Substitutions in a nanobody facing an IS200/IS605 family transposase

The surface that the binder covers belongs to an IS200/IS605 family transposase from Bradymonas sediminis, and the chain shown may be one domain of it. Enzymes of this family move short mobile DNA elements. The covered face mixes aromatic and aliphatic side chains from strands, loops and a helix with histidines, arginines and a single acidic residue. The binder is a nanobody, a single antibody domain that makes contact mainly through three loops, CDR1 to CDR3. Structures and outcomes alike are computed, the outcomes being judged from modelled interfaces, and nothing here is measured.

Target: MSFTRLRYHIVFATKYRARWISPAVEEVLYPVLGKVINDIGGQSIRINGVEDHVHLVCALPPSLCIDDSIRAMKSQSTCAIRRHFEHLSFFKWQRGFGCFTLNPVDMRGILAYVENQKQHHRRRDELQAMWERVEAR

Starting nanobody: QVQLVQSGGGLVQAGGSLRLSCAASVRLSRALEVGWYRQAPGKQRELVADIKFGIFINYADSGKGRFTISRDNAKNTVYLQMNRLKPEDTAVYYCHAMSPSYDLEKAWGQGTQVTVSS

Structure prediction before any mutation:
């Protein structure tokens, strides 16, 4: 038996930075992401986001590859979104993610930052421009 | 405390190239945001390029197509490659980083003068 405290801040975005994640979509997406994290043996701590990307704060067990964990999150949430929303039958996440380890002392600040993501709504044009450049690669 | 130490500025003729470097005393791989701003005399500091969350890269229109931001996590350094420089690129260039380790506030480098002669 091992003891670990492996906590992460994870970010990933919709394909094309498409603004598919409406409040109605969030009501399905966020619980599904939380359940996936718990089902793979992690702990969902906080989930928030805006129309084209999500921020996740979670713990993951030491036995899980980060790539496989995020692939499960993306795959299962894609299935759920496509099943629940006919107009999003082409819903897909962009390849890639940001993943940052978190020190215990940083948790309060990161949780507050994640909770404030909707306040960054008027900066969506800047994020859209960035994503278009990443996709051109 | 967090220190961002810049190098690589100077005088260059129009059309030339420079590479700016910024080395950090803390791990840049943990920063949510790293990038470059500049300030010309009499003007406000403006964004040049940044990398957010490791996956979002942004360039201001003034340098788009000529400037490239990159980072080397092993050397804990962020770079700005500036090609086809113009006299209007003359400014003091500042690197910055934002990290949970300093309350998600921007830390700034000391500034590097770039002067482009015609």

Both chains are numbered sequentially as shown, not by an antibody scheme. In the starting model, CDR2 supplies much of the contact. The binder's Phe53 lies against the target's Val11, His55, Phe100 and Tyr113, its Ile55 against Phe97, and its Phe56 against Ala13, Arg17 and His53. Leu32 in CDR1 meets Phe100, while Met98, Pro100 and Leu104 in CDR3 rest on the helix carrying Gly109, Ile110 and Tyr113. Each round alters the baseline, the best design so far.

The first round makes the substitution P100I in CDR3, which is predicted to be advantageous, so Ile100 enters the baseline. Pro100 touches the target's Ile110; Ile100 instead meets Phe100, Leu102 and Asp106, in a pose that shifts as a whole. The flexible, greasy isoleucine probably suits this largely apolar patch better than the compact proline.

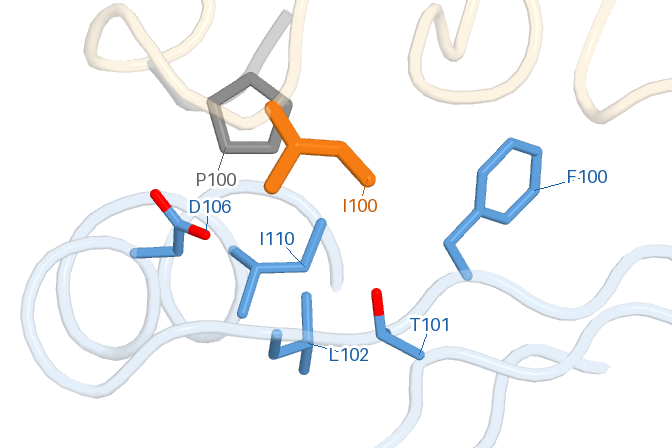
P100I in close-up, with the target's Phe100, Leu102, Asp106 and Ile110; old side chain gray, new one orange, target residues blue. Dashes in these pictures mark polar contacts in a single prediction; a bond that most other predictions lack is treated as absent in the text.

The next round tests F53S in CDR2. It is predicted to be severely damaging, and Phe53 stays. In the baseline this ring is buried against the target's His9, Val11, His55 and Tyr113, whereas the serine variant yields no reliable pose. A small polar side chain likely cannot replace so much aromatic surface.

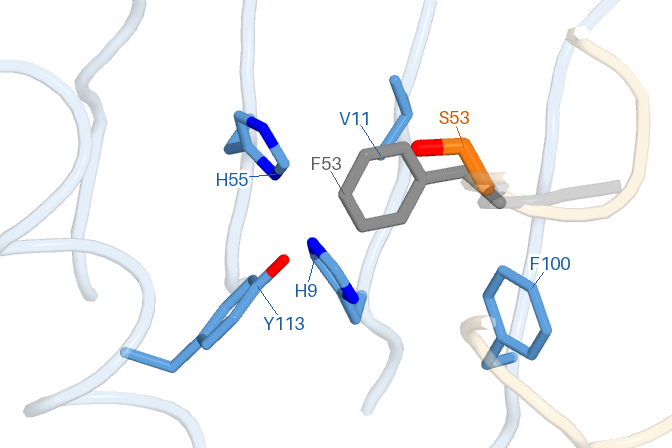
F53S laid onto the earlier design's pose, with the target's His9, Val11, His55, Phe100 and Tyr113.

In CDR1, R30Y is predicted to be damaging, and the baseline is unchanged. Arg30 hydrogen-bonds to both the side chain and the backbone of the target's Thr101 and forms a salt bridge with Asp106. Tyr30 only grazes Phe100. The loss of a positive charge opposite Asp106 is a plausible reason.

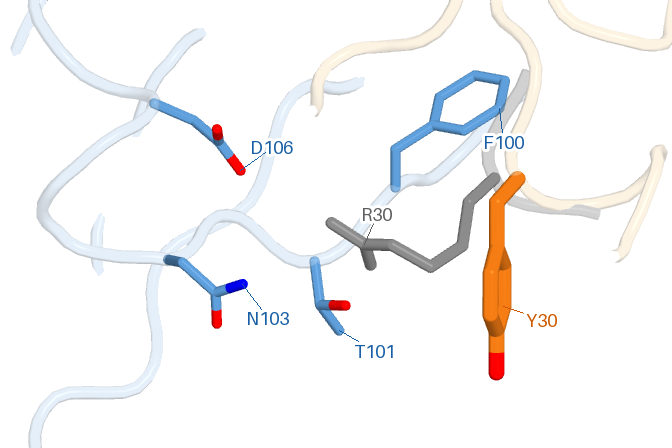
R30Y in close-up, with the target's Phe100, Thr101 and Asp106.

R30F, F53Y and L104F are then made together, and the trio is predicted to be damaging; none is kept. Phe30 loses the same polar contacts that Tyr30 lost. Tyr53, however, keeps the packing of Phe53 and adds a hydrogen bond to the target's Tyr113, and Phe104 adds Ile110 to its contacts with Gly109 and Tyr113. The missing arginine may outweigh these gains, but the round does not separate the three effects.

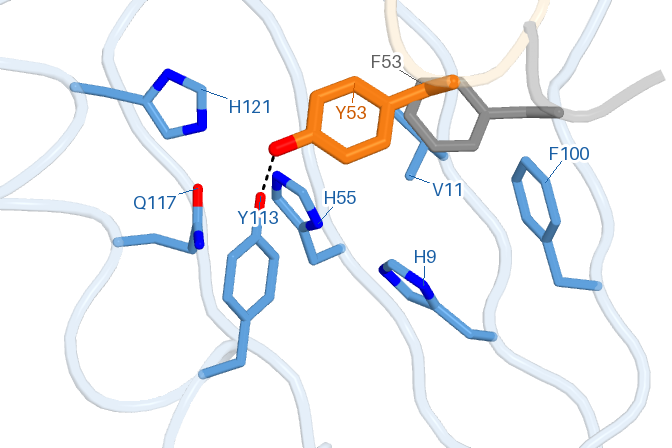
F53Y in close-up, with the target's His9, Val11, His55, Phe100 and Tyr113.

Another combined round brings G54K and I55V in CDR2 with D103E in CDR3. Together they are predicted to be severely damaging, and the baseline stands. Before the change, Ile55 packs against the target's Val11 and Phe97, while Gly54 and Asp103 make only marginal contact with Phe100 and Gly109. Afterwards no dependable pose remains, so the contacts cannot show which substitution is responsible.

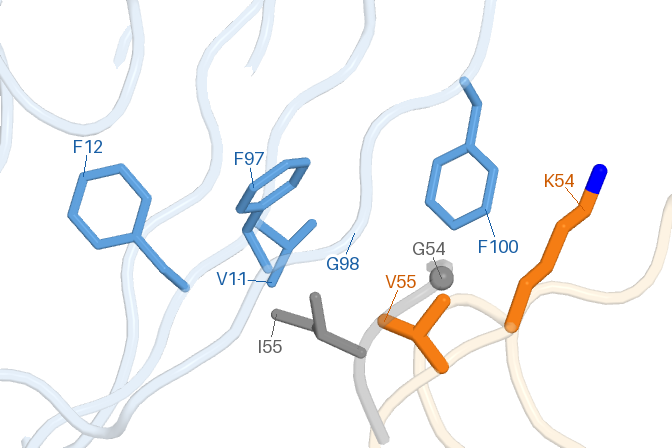
I55V and G54K in close-up, with the target's Val11, Phe12, Phe97, Gly98 and Phe100.

F56S, again in CDR2, is predicted to be severely damaging and is not adopted. Phe56 covers the target's Val11, Ala13, Arg17 and His53; with serine the model no longer settles on a trustworthy pose. As at position 53, the likely cause is the loss of a large hydrophobic side chain.

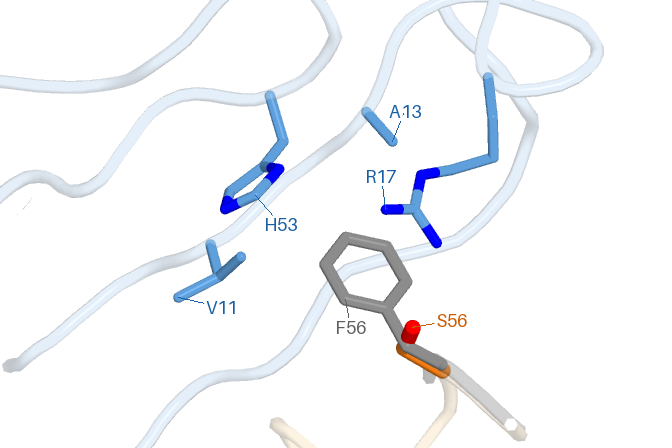
F56S laid onto the earlier design's pose, with the target's Val11, Ala13, Arg17 and His53.

With D103G the change falls in CDR3, and it is predicted to be advantageous; Gly103 joins the baseline. Asp103 has only a glancing contact with the target's Gly109, and Gly103 has no steady one. Elsewhere, the binder's Leu32 now packs on Tyr113. These small differences do not really explain the gain.

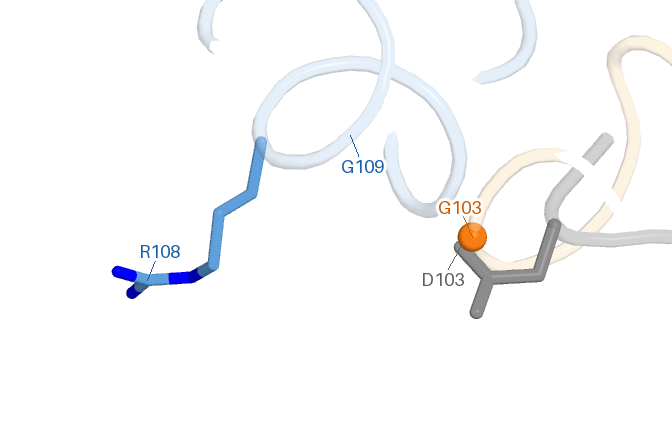
D103G in close-up, with the target's Arg108 and Gly109.

Three CDR2 substitutions, I55F, F56M and N58D, come next as a set. The set is predicted to be advantageous, and all three are carried forward. Phe55 reaches the target's Val11, Phe12, Ala13, Phe97 and Gly98, well beyond the reach of Ile55. Met56 keeps Arg17 and His53 but gives up Val11 and Ala13. Asp58 forms a salt bridge with Arg17, where Asn58 merely brushed Glu132. The pose shifts too, and Phe53 regains Phe100. Added aromatic surface and a matched charge may both help, though their shares are unknown.

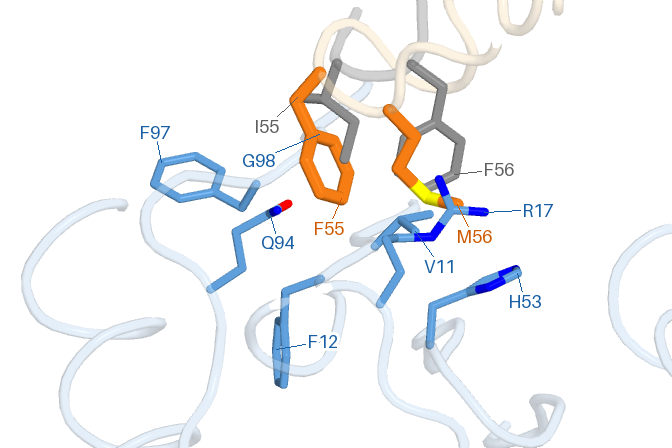
I55F and F56M in close-up, with the target's Val11, Phe12, Arg17, His53, Phe97 and Gly98.

F55V then probes one of those positions alone, and it is predicted to be damaging, so Phe55 remains. Valine keeps only Phe97 of the five target residues that Phe55 touches, although the binder's Met56 picks up Ala13. The smaller side chain probably leaves this apolar patch underfilled.

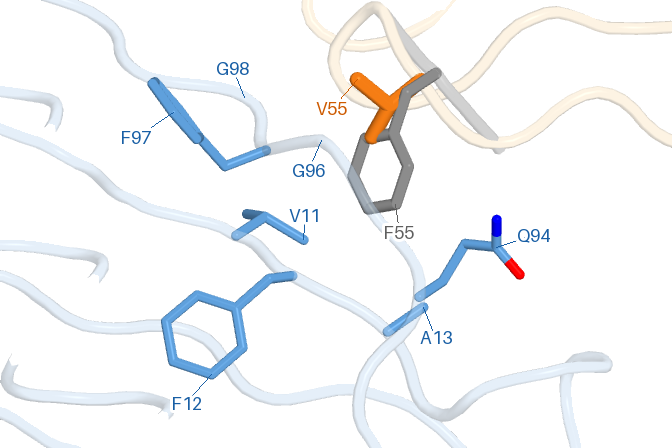
F55V in close-up, with the target's Val11, Phe12, Ala13, Phe97 and Gly98.

A31I in CDR1 is predicted to be tolerated, with no clear change either way, and the baseline keeps Ala31. Both side chains lie at the margin of the target's Phe100. The binder's Glu33 gains a hydrogen bond to Tyr113 while Leu32 loses its packing on His9 and Tyr113, changes that may offset each other.

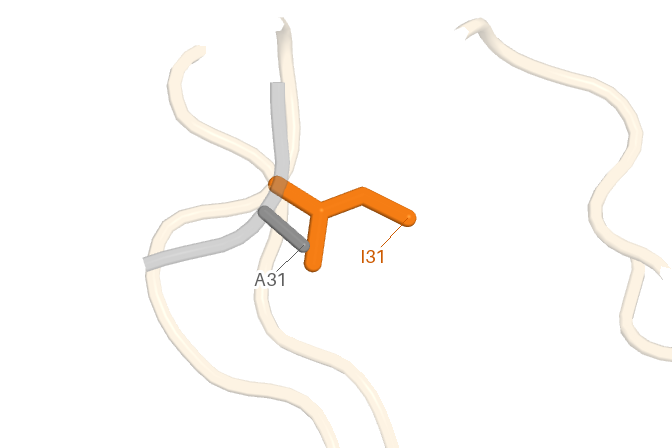
A31I in close-up, with no target residue near enough to be drawn.

One round joins L32M, F55L and L104Y, and the result is predicted to be severely damaging; the baseline holds. Leu32 rests on the target's His9, Phe100 and Tyr113, Phe55 on its five-residue patch, and Leu104 on Tyr113. The combined variant has no reliable pose, so blame cannot be divided among the three.

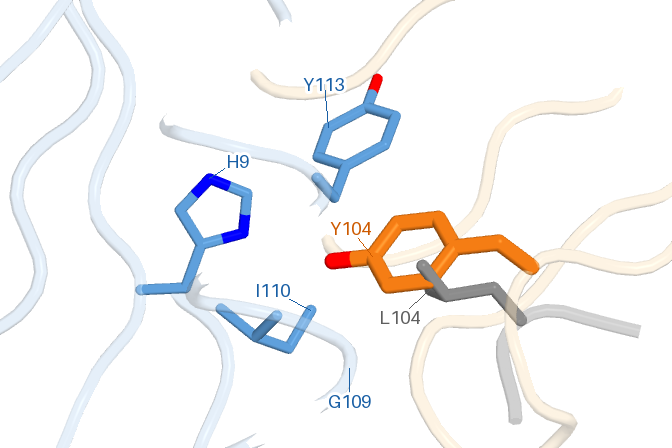
L104Y laid onto the earlier design's pose, with the target's His9, Gly109, Ile110 and Tyr113.

At position 55 once more, F55Y is predicted to be damaging, and Phe55 is retained. Tyr55 meets the target's Phe12, Ala13, Gly96 and Phe97 and hydrogen-bonds to the backbone of Ala13, but it leaves Val11 and Gly98, and the binder's Leu32 loses His9. The added hydroxyl probably fits this greasy patch less well, despite its hydrogen bond.

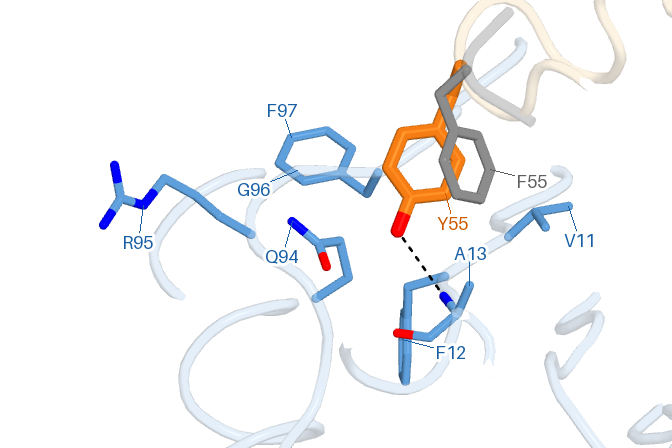
F55Y in close-up, with the target's Val11, Phe12, Ala13, Gly96 and Phe97.

G54R, beside it in CDR2, is predicted to be damaging and is dropped. Gly54 hardly reaches the target's Phe100, whereas Arg54 packs on it, and the binder's Ile100 loses that same contact. The bulky arginine perhaps displaces a better-suited hydrophobic partner.

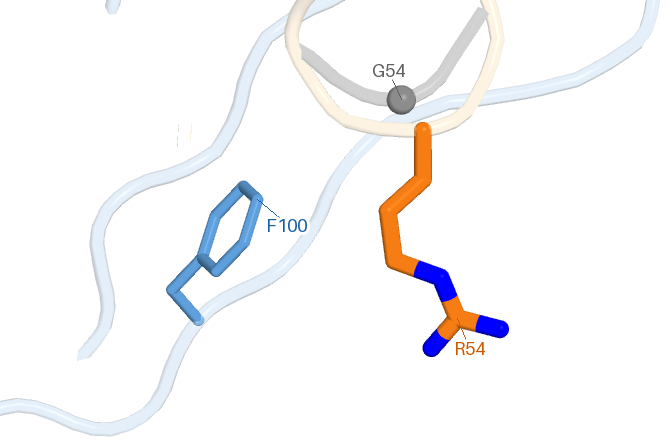
G54R in close-up, with the target's Phe100.

K52R, also in CDR2, is predicted to be advantageous, and Arg52 enters the baseline. Lys52 has no steady contact; Arg52 sits near the target's Arg17 and Arg124, a like-charge arrangement that should not help in itself. The gain may come instead from the binder's Asp50, which now forms a salt bridge with Arg124.

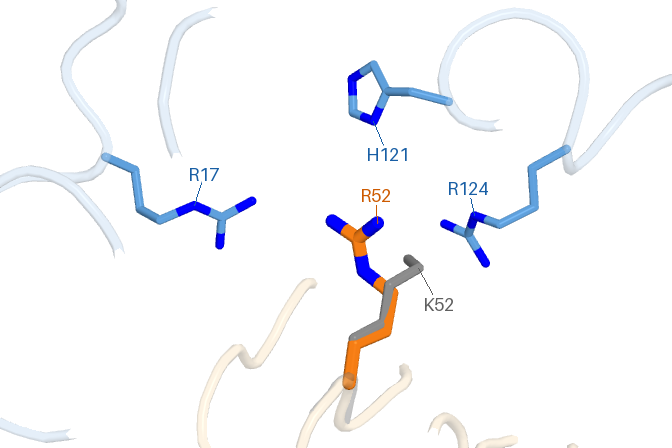
K52R in close-up, with the target's Arg17, His121 and Arg124.

The last round makes V34I in CDR1. It is predicted to be tolerated, essentially without effect, and Val34 stays. Neither side chain has a steady contact with the target, which fits the neutral result.

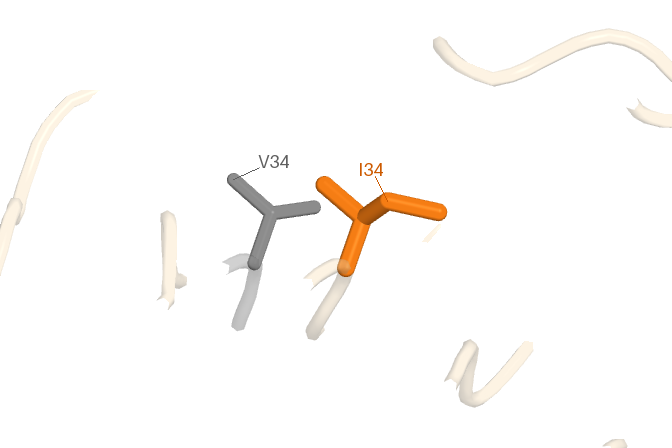
V34I in close-up, with no target residue near enough to be drawn.

The overall best is therefore the design completed by K52R, which also carries P100I, D103G, I55F, F56M and N58D. It is predicted to be much more advantageous than the starting nanobody.

Final nanobody: QVQLVQSGGGLVQAGGSLRLSCAASVRLSRALEVGWYRQAPGKQRELVADIRFGFMIDYADSGKGRFTISRDNAKNTVYLQMNRLKPEDTAVYYCHAMSISYGLEKAWGQGTQVTVSS

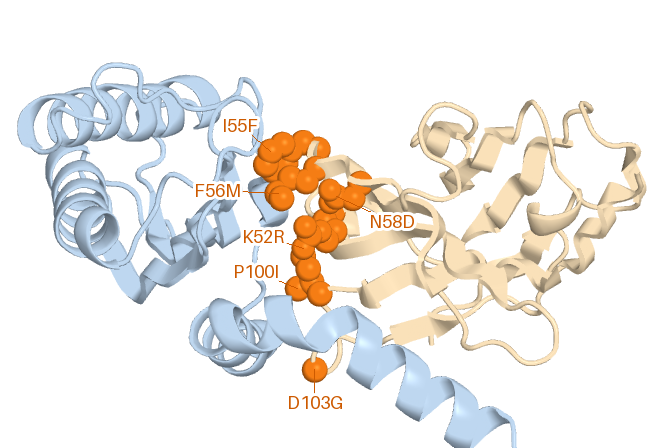
The whole final complex, target pale blue and binder pale orange, with the side chains that differ from the start as orange spheres.

Taken together, the predictions favor a binder that sets a hydrophobic core against this target and places charges around it. Position 53 needs a large aromatic side chain: serine fails there, while tyrosine keeps the contacts but was tried only in company. Position 55 favors phenylalanine over the smaller valine and the more polar tyrosine. Position 56 needs hydrophobic bulk, with methionine acceptable in the set that introduced it, and position 100 prefers isoleucine to proline. Leu32 and Leu104 pack well, but their replacements were never tested alone.

Among the charges, Arg30 answers the target's Asp106 and Thr101, and Asp50 and Asp58 pair with Arg124 and Arg17, although the benefit of Asp58 is not isolated. Arginine is favored over lysine at position 52, for reasons the contacts only partly show. What to avoid is a small polar residue in the core, an uncharged one at position 30, or an arginine at position 54, where glycine is preferred. Glycine also beats aspartate at position 103, without a clear cause. Positions 31 and 34 accept isoleucine but offer little to gain from it.